Q: What is the target?

A: It is a lipocalin-like domain-containing protein from Hyphomicrobiales, and the sequence used may cover just one domain.

Q: The target sequence is: MATGAHAEGDSRITGLWKLVSYEVEIRSSGEKDPVMGAHPTGYAYFTPEGRVFFNLTGEGRKPAKDAEGKARLLDTTVSYTGKFTTSGDQWTTRIDTAWNPDWIGTDQTRTFKLDGKRLEVLTPWRIMPNWAKQGETRSIVTFERATDG

The starting design, an 89-residue minibinder, is: SVREDLENAVLVVRKIYEPHRGIDHPVIGEMKRLLDELEAAAERGDAEAAKRLAERFYEALKAADDERFAGAIESMEYLLKGRNSLFNI

Structure prediction before any mutation:
Amino acid sequence: MATGAHAEGDSRITGLWKLVSYEVEIRSSGEKDPVMGAHPTGYAYFTPEGRVFFNLTGEGRKPAKDAEGKARLLDTTVSYTGKFTTSGDQWTTRIDTAWNPDWIGTDQTRTFKLDGKRLEVLTPWRIMPNWAKQGETRSIVTFERATDG
Amino acid sequence: SVREDLENAVLVVRKIYEPHRGIDHPVIGEMKRLLDELEAAAERGDAEAAKRLAERFYEALKAADDERFAGAIESMEYLLKGRNSLFNI
């Protein structure tokens, strides 16, 4: 008997996913900015037990020794994990470990679209400070299922 | 500066309110009232009041418990919790 009453993962998305692209779309114009560059790096991993790990980095990051350079490195990384549940084409993650402590204890709901080995993740439309004058934006993050892990 | 921070908070909250103002939900009136009060606090330079009003705006959205406000809630988390990053997934 393998079933339990507690939250479990989702076989549709379980496993390792390699980052392909990370774009921010401006709702009013439809313009898309590849904010992580043309060749971002990283992975998402969804466990059978209902935990997700993200470790994503933008293109062109270089070692830095001064405070400003280290801050820029932090700004071009997303690294967190949390327990997730799914409902239809959405997952919600309660984050318990994150590169930015302000994320800990928050719930993050994302819409996902599966097409074969391709996973597209969409945030809701929202106001991000860097784009506030342009209005609502969303992130469009694309992964492919990894074959080596 | 404090002045720039207050202006940015007003800009962000106004940009959150505007696309939602046509939604048929009681919280919309409360959002408008809180935005007006936030603008007034910013005009007088009252950063403490502005922070409290932004927090009330955020809490009102959460209490509405309606998926149509998911983006507005995330927007307020960027503003209030310092989640500024080029990347947010």
């Amino acid at each position: 008997m393998a079933t339990g009453a507690h939250a479990e993962g989702d076989s549709r998305i379980t496993g390792l996913w390699k980052l392909v692209s990370y774009e921010v779309e401006i709702r009013s114009s439809g313009e898309k900015d590849p904010v992580m560059g043309a060749h971002p790096t990283g992975y998402a991993y969804f466990t059978p037990e209902g935990r997700v790990f993200f470790n994503l980095t933008g293109e062109g990051r270089k070692p830095a020794k001064d405070a400003e350079g280290k801050a820029r490195l932090l700004d071009t990384t997303v690294s967190y994990t949390g327990k997730f549940t799914t409902s239809g084409d959405q997952w919600t993650t309660r984050i318990d470990t994150a590169w930015n402590p302000d994320w800990i204890g928050t719930d993050q709901t994302r819409t996902f679209k599966l097409d074969g080995k391709r996973l597209e993740v969409l945030t809701p439309w929202r106001i991000m400070p860097n784009w506030a004058k342009q209005g609502e934006t969303r992130s469009i993050v694309t992964f492919e299922r990894a074959t080596d892990g | 500066s404090v002045r720039e921070d207050l202006e940015n908070a007003v800009l962000v909250v106004r940009k959150i309110y505007e696309p939602h103002r046509g939604i048929d939900h009681p919280v919309i009136g409360e959002m408008k009232r809180l935005l007006d009060e936030l603008e007034a606090a910013a005009e007088r330079g009252d950063a403490e009041a502005a922070k409290r009003l932004a927090e009330r705006f955020y809490e009102a959205l959460k209490a509405a418990d309606d998926e149509r406000f998911a983006g507005a809630i995330e927007s307020m988390e960027y503003l209030l919790k310092g989640r500024n990053s080029l990347f947010n997934i």

Where does it sit?

A: Helices 1 and 4 of the binder lie against a target loop carrying R126, I127 and P129. The binder's C-terminal tail reaches into a pocket lined by target strand residues, including Y22, F54, L56 and V121. All structures and binding effects here come from prediction, and none is an experimental result.

Q: Each trial is compared with the best design so far, the reference. What happens with the substitution I16T?

A: I16, in helix 1, rests against target I127. The variant ranks higher and becomes the reference. Threonine only grazes I127, so a large hydrophobic side chain seems unnecessary here, though the contacts do not explain the gain.

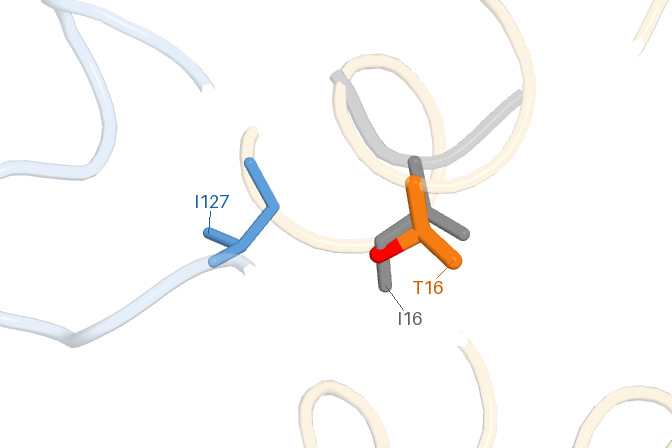
I16T is shown beside target I127, with the old side chain gray, the new one orange and target residues blue. These views use one predicted model apiece and draw its polar contacts as dashes; only those that persist from model to model count as bonds in the text.

Q: What about S75A, in helix 4?

A: S75 touches target I127 and hydrogen bonds to its backbone. Computed binding goes down, and serine stays. Alanine keeps the contact but has no hydroxyl, and the lost hydrogen bond is the likely cost, even though binder V12 now reaches target P129.

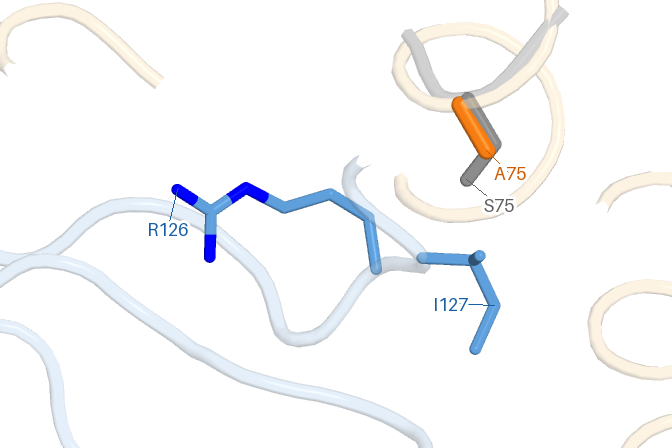
S75A is shown with target R126 and I127.

Q: And Y78N, one turn along?

A: Y78 lies across target R126, M128 and P129. Predicted affinity is higher with asparagine, which is carried forward. N78 still touches P129 and hydrogen bonds to the backbone of target I127, a bond that may be worth more than the ring's broad contact. Binder V12 also gains target P129, and binder L86 gains target W131.

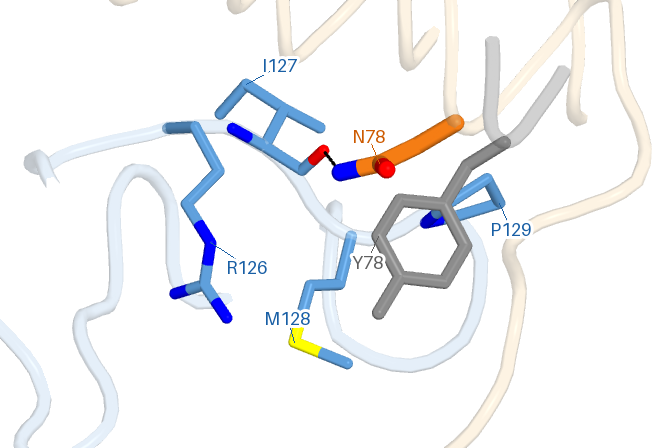
Y78N is shown with target R126, I127, M128 and P129.

Q: How do R83W, F87M and N88Q fare together in the tail?

A: R83 touches target W103 and hydrogen bonds to T106. F87 nestles among target Y22, V35, M36 and T76 to V78. N88 touches target W103 and hydrogen bonds to Y22 and R110. The variant ranks far lower and is dropped. It has no reliably predicted placement, so there are no new contacts to interpret, and no single substitution can be blamed.

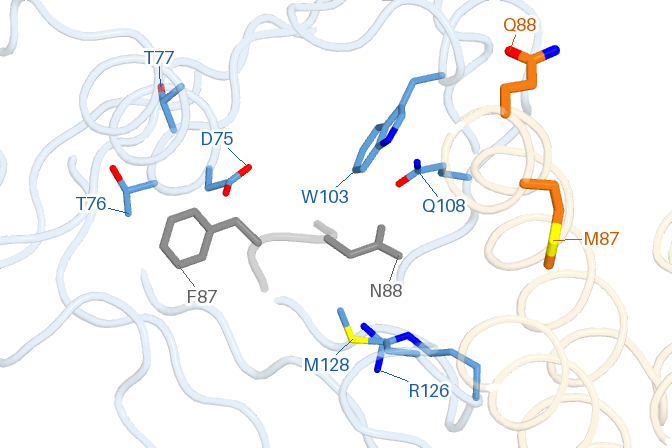
F87M and N88Q, with the variant overlaid on the earlier design's pose, are shown near target T76, W103 and R126.

Q: What does N78V do?

A: N78 has its hydrogen bond to the target I127 backbone and its contact with P129. Valine scores below the reference, so asparagine remains. V78 touches target M128 and P129, but its side chain cannot hydrogen bond. Tyrosine also lacked that bond, which suggests it matters more here than hydrophobic contact.

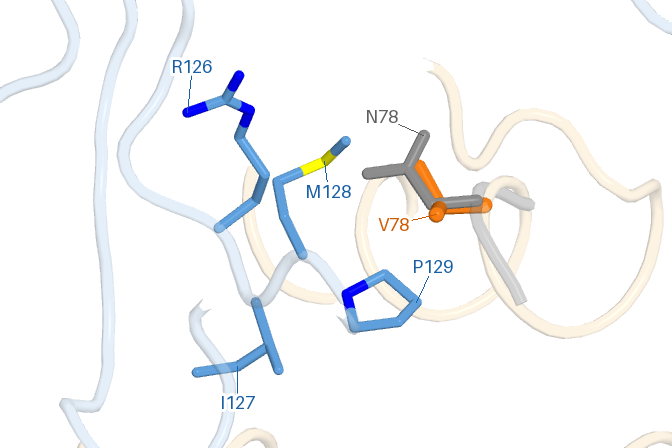
N78V is shown with target R126 to P129.

Q: What about N84A?

A: N84, in the tail, touches target P129 and N130 and hydrogen bonds to the N130 backbone. The ranking is about the same, and the reference stands. Alanine makes no lasting contact, and binder L86 leaves target W131, while the backbone of binder N88 gains a bond to target S139. Either these changes offset each other or N84 contributes little.

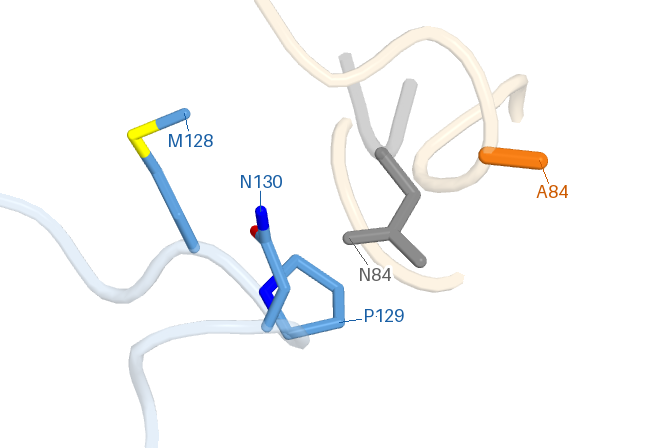
N84A is shown with target M128, P129 and N130.

Q: And F87T?

A: The F87 ring sits among target Y22, V35, M36 and T76 to V78. Computed binding is essentially unchanged, and phenylalanine stays. Threonine only brushes target Y22 and V78, and neighboring binder residues lose target W131 and V121. The contacts do not explain why giving up so much costs so little.

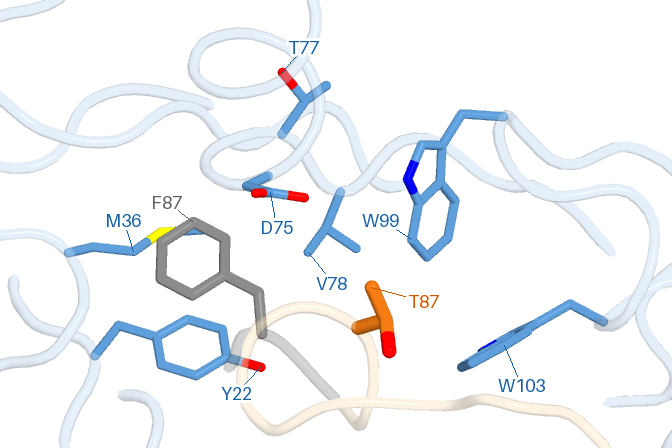
F87T is shown with target residues including Y22, M36 and V78.

Q: What comes of combining N84M, L86Y and F87Y?

A: N84 contacts target P129 and N130, L86 touches target W131, and F87 occupies the patch around target M36. The variant scores about level with the reference and is not kept. M84 retains both neighbors without the hydrogen bond, Y86 adds target V35, and Y87 hydrogen bonds to the V35 backbone. Binder I89 loses target V121. This stretch appears to accept larger side chains without rewarding them.

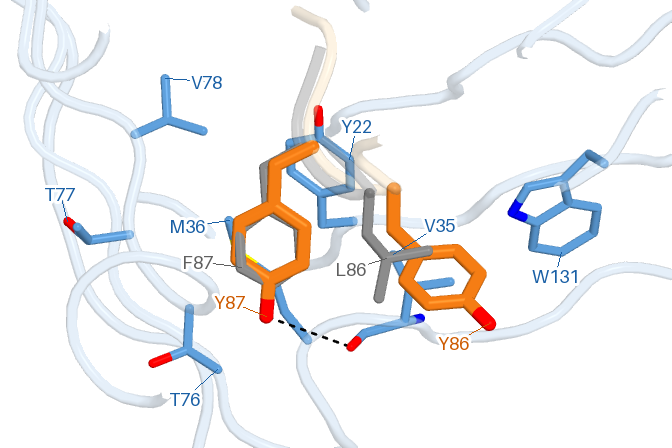
F87Y and L86Y are shown with target residues including V35, M36 and W131.

Q: How does R83Y do?

A: R83 leans on target W103 and hydrogen bonds to T106. Predicted affinity is lower, so arginine is retained. Tyrosine still meets W103 but loses the bond to T106. Arginine probably suits this spot because it can lie against an aromatic ring while donating a hydrogen bond.

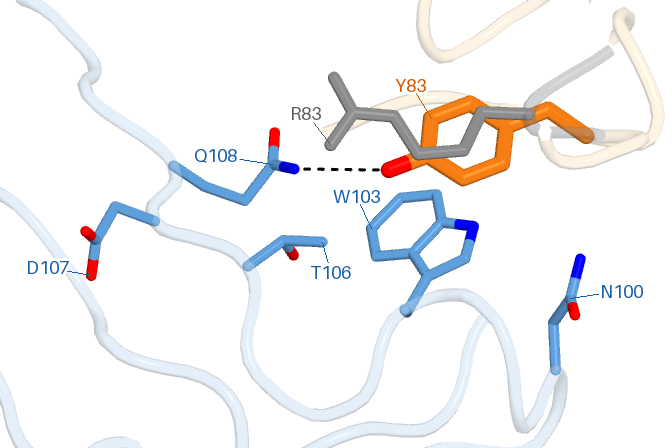
R83Y is shown with target residues including W103 and T106.

Q: What about I89F, at the C-terminus?

A: I89 sits in the pocket of target Y22, F54, L56, V121, V141 and F143, its backbone bonded to Y22 and Y80. The variant ranks about the same and is not adopted. Phenylalanine keeps those contacts except F143, and the tail backbone gains bonds to target R110, R126 and S139. The pocket seems to accommodate either hydrophobic shape.

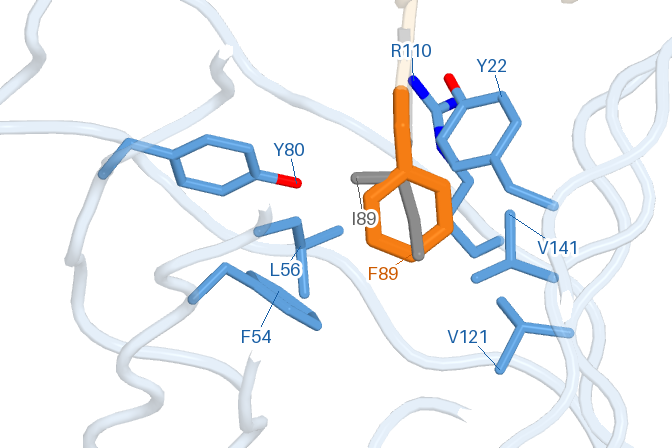
I89F is shown with target residues including Y22, F54, L56 and V121.

Q: And S75N?

A: S75 sits against target I127, bonded to its backbone. Computed binding goes down sharply, and serine stays. Asparagine keeps both interactions, but the surroundings change. Binder E74 loses its salt bridge to target R110, and helix 1 gives up contacts with target I127 and E136 while gaining bonds to P129 and A132. The larger side chain may displace the binder. Taken with alanine, this suggests the position needs to be both small and hydrogen bonding.

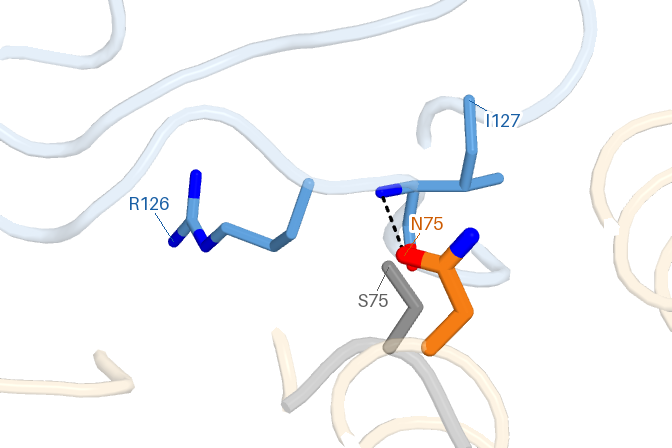
S75N is shown with target R126 and I127.

Q: What happens next door with E74M?

A: E74 forms salt bridges with target R110 and R126 and touches P124. Methionine ranks lower and is discarded. It still touches P124 and R126, but a neutral side chain cannot pair with the arginines, which probably explains the drop. Binder I89 also loses target V121.

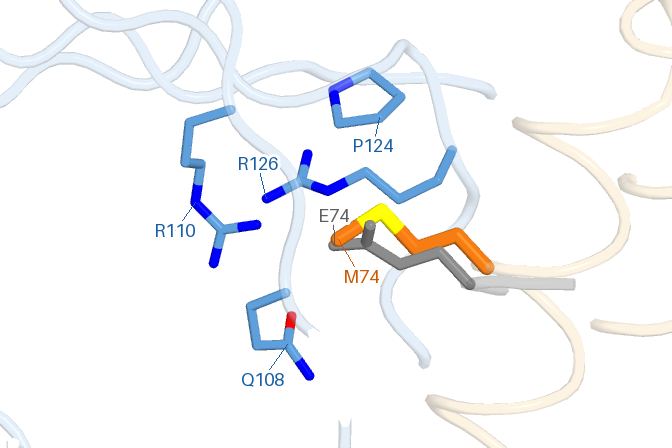
E74M is shown with target Q108, R110, P124 and R126.

Q: How about L11M, K15E and S85M together?

A: In helix 1, L11 touches target A132 and K133, and K15 touches target I127. In the tail, S85 skims target W99 and M128. The combination scores below the reference and is set aside. M11 and E15 keep the same partners, while M85 rests against target D75 and W99. The charge reversal at position 15 could matter, but the contacts reveal no clear cause.

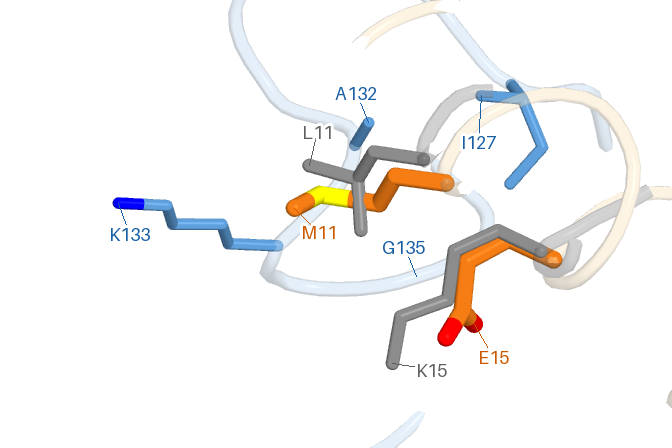
K15E and L11M are shown with target I127, A132, K133 and G135.

Q: What do N8Q, A54M, E67P and I89F do as a group?

A: N8, in helix 1, just reaches target P129. A54 in helix 3 and E67 in a loop have no stable target contact, and I89 fills the hydrophobic pocket. Predicted affinity is higher, and all four enter the reference. Q8 hydrogen bonds to the target P129 backbone, while M54 and P67 remain out of contact. F89 occupies the pocket, the backbone of binder N88 bonds to target R126, and binder N78 loses target P129. Glutamine's longer reach may help, as might changes within the binder. I89F alone was neutral earlier, and the others are not tested separately.

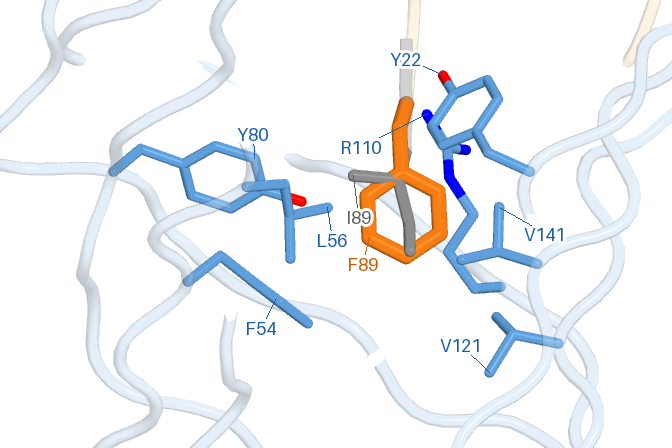
I89F is shown with target residues including F54, L56, Y80 and V141.

Q: And L86E?

A: L86 lies against target W131. Computed binding hardly moves, so the reference holds. Glutamate makes only glancing contacts, including target V35, N130 and W131. Binder N78 regains target P129, while binder N88 loses its backbone bond to target Y22. Position 86 apparently need not be hydrophobic.

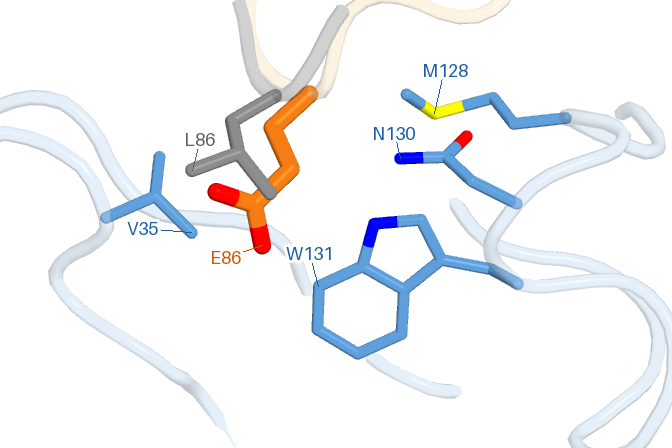
L86E is shown with target V35, M128, N130 and W131.

Q: What about Q8V, T16I, K81H and F87Y?

A: Q8 bonds to the target P129 backbone, and T16 grazes target I127. K81, in helix 4, touches target T106, and F87 sits in its patch around target M36. This variant ranks lower and is not kept. V8 loses the hydrogen bond, I16 presses on I127 again, and H81 only brushes target D102. Y87 adds a bond to the target V35 backbone. The lost bond and the reversal of the favorable I16T are plausible causes, but neither is isolated here.

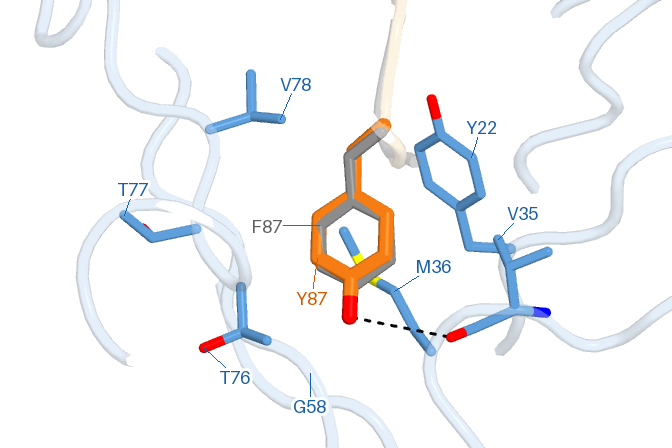
F87Y is shown with target residues including Y22, V35, M36 and V78.

Q: How do L53I, A70L and L86E fare?

A: Neither L53 in helix 3 nor A70 in helix 4 has a persistent target contact, while L86 touches target W131. The variant scores above the reference and replaces it. I53 stays out of contact, L70 reaches target T109, and E86 lies against target V35 and W131. Binder E77 now touches target T106 and hydrogen bonds to Q108, and binder Q8 settles against target P129. Since L86E alone was neutral, the wider contact along helix 4 is a plausible explanation, though no single substitution can take the credit.

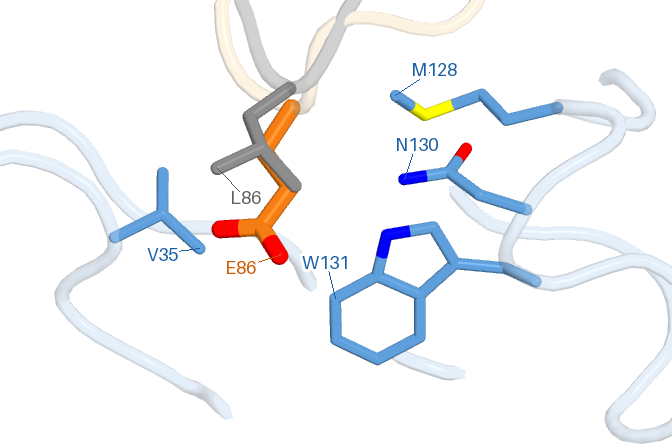
L86E is shown beside target V35, M128, N130 and W131.

Q: And G71Q, N78D, K81R and F87L?

A: G71, in helix 4, lies just within reach of target P124, W125 and R126. N78 bonds to the target I127 backbone, and K81 touches target D102 and T106. F87 contacts the patch around target M36, its backbone bonded to target Y22. Predicted affinity is far lower, and the reference stays. Q71 hydrogen bonds to target R27, and D78 trades the I127 bond for a salt bridge with target R126. R81 keeps only T106, and L87 stays in the patch without the Y22 bond. The binder also loses the salt bridge from E74 to target R110, along with contacts to target T109 and E136. Added bulk at 71 or the changed bonding at 78 may shift helix 4, but the effects cannot be separated.

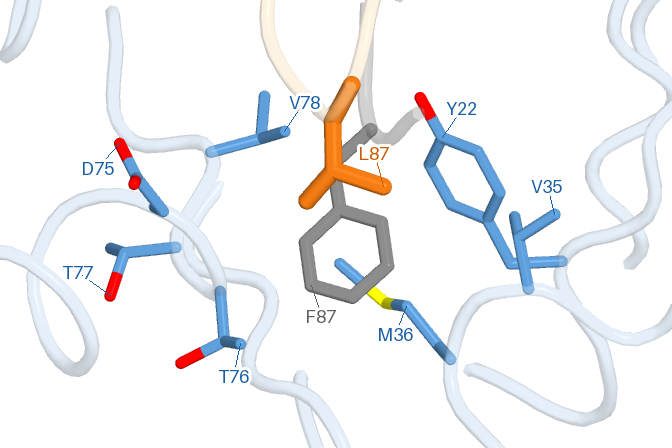
F87L is shown with target residues including Y22, M36, T76 and V78.

Q: Which design is best overall?

A: The one carrying N8Q, I16T, L53I, A54M, E67P, A70L, Y78N, L86E and I89F. It ranks far higher than the start, and its interface is predicted with confidence.

Its sequence is: SVREDLEQAVLVVRKTYEPHRGIDHPVIGEMKRLLDELEAAAERGDAEAAKRIMERFYEALKAADDPRFLGAIESMENLLKGRNSEFNF

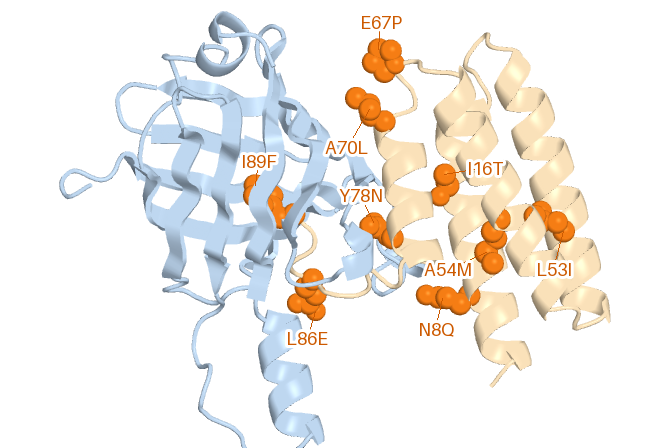
The final complex is shown with the target pale blue, the binder pale orange and side chains that differ from the start as orange spheres.

Q: What does this target want from a binder?

A: The predictions favor precise polar contacts from helix 4: an acid at binder position 74 for target R110 and R126, and a small serine at 75 and an asparagine at 78 for the target I127 backbone. They also favor arginine at binder position 83, against target W103 and T106, and threonine over isoleucine at 16. Glutamine at 8 and leucine at 70 add contacts, though their support comes only from combined substitutions.

In the tail, isoleucine or phenylalanine at 89 fills the hydrophobic pocket about equally well, and positions 84, 86 and 87 tolerate varied side chains. The predictions argue against neutralizing position 74, enlarging 75, or removing the hydrogen bonds at 75, 78 and 83. Changing 83, 87 and 88 together also warrants caution, since the one such variant has no dependable pose.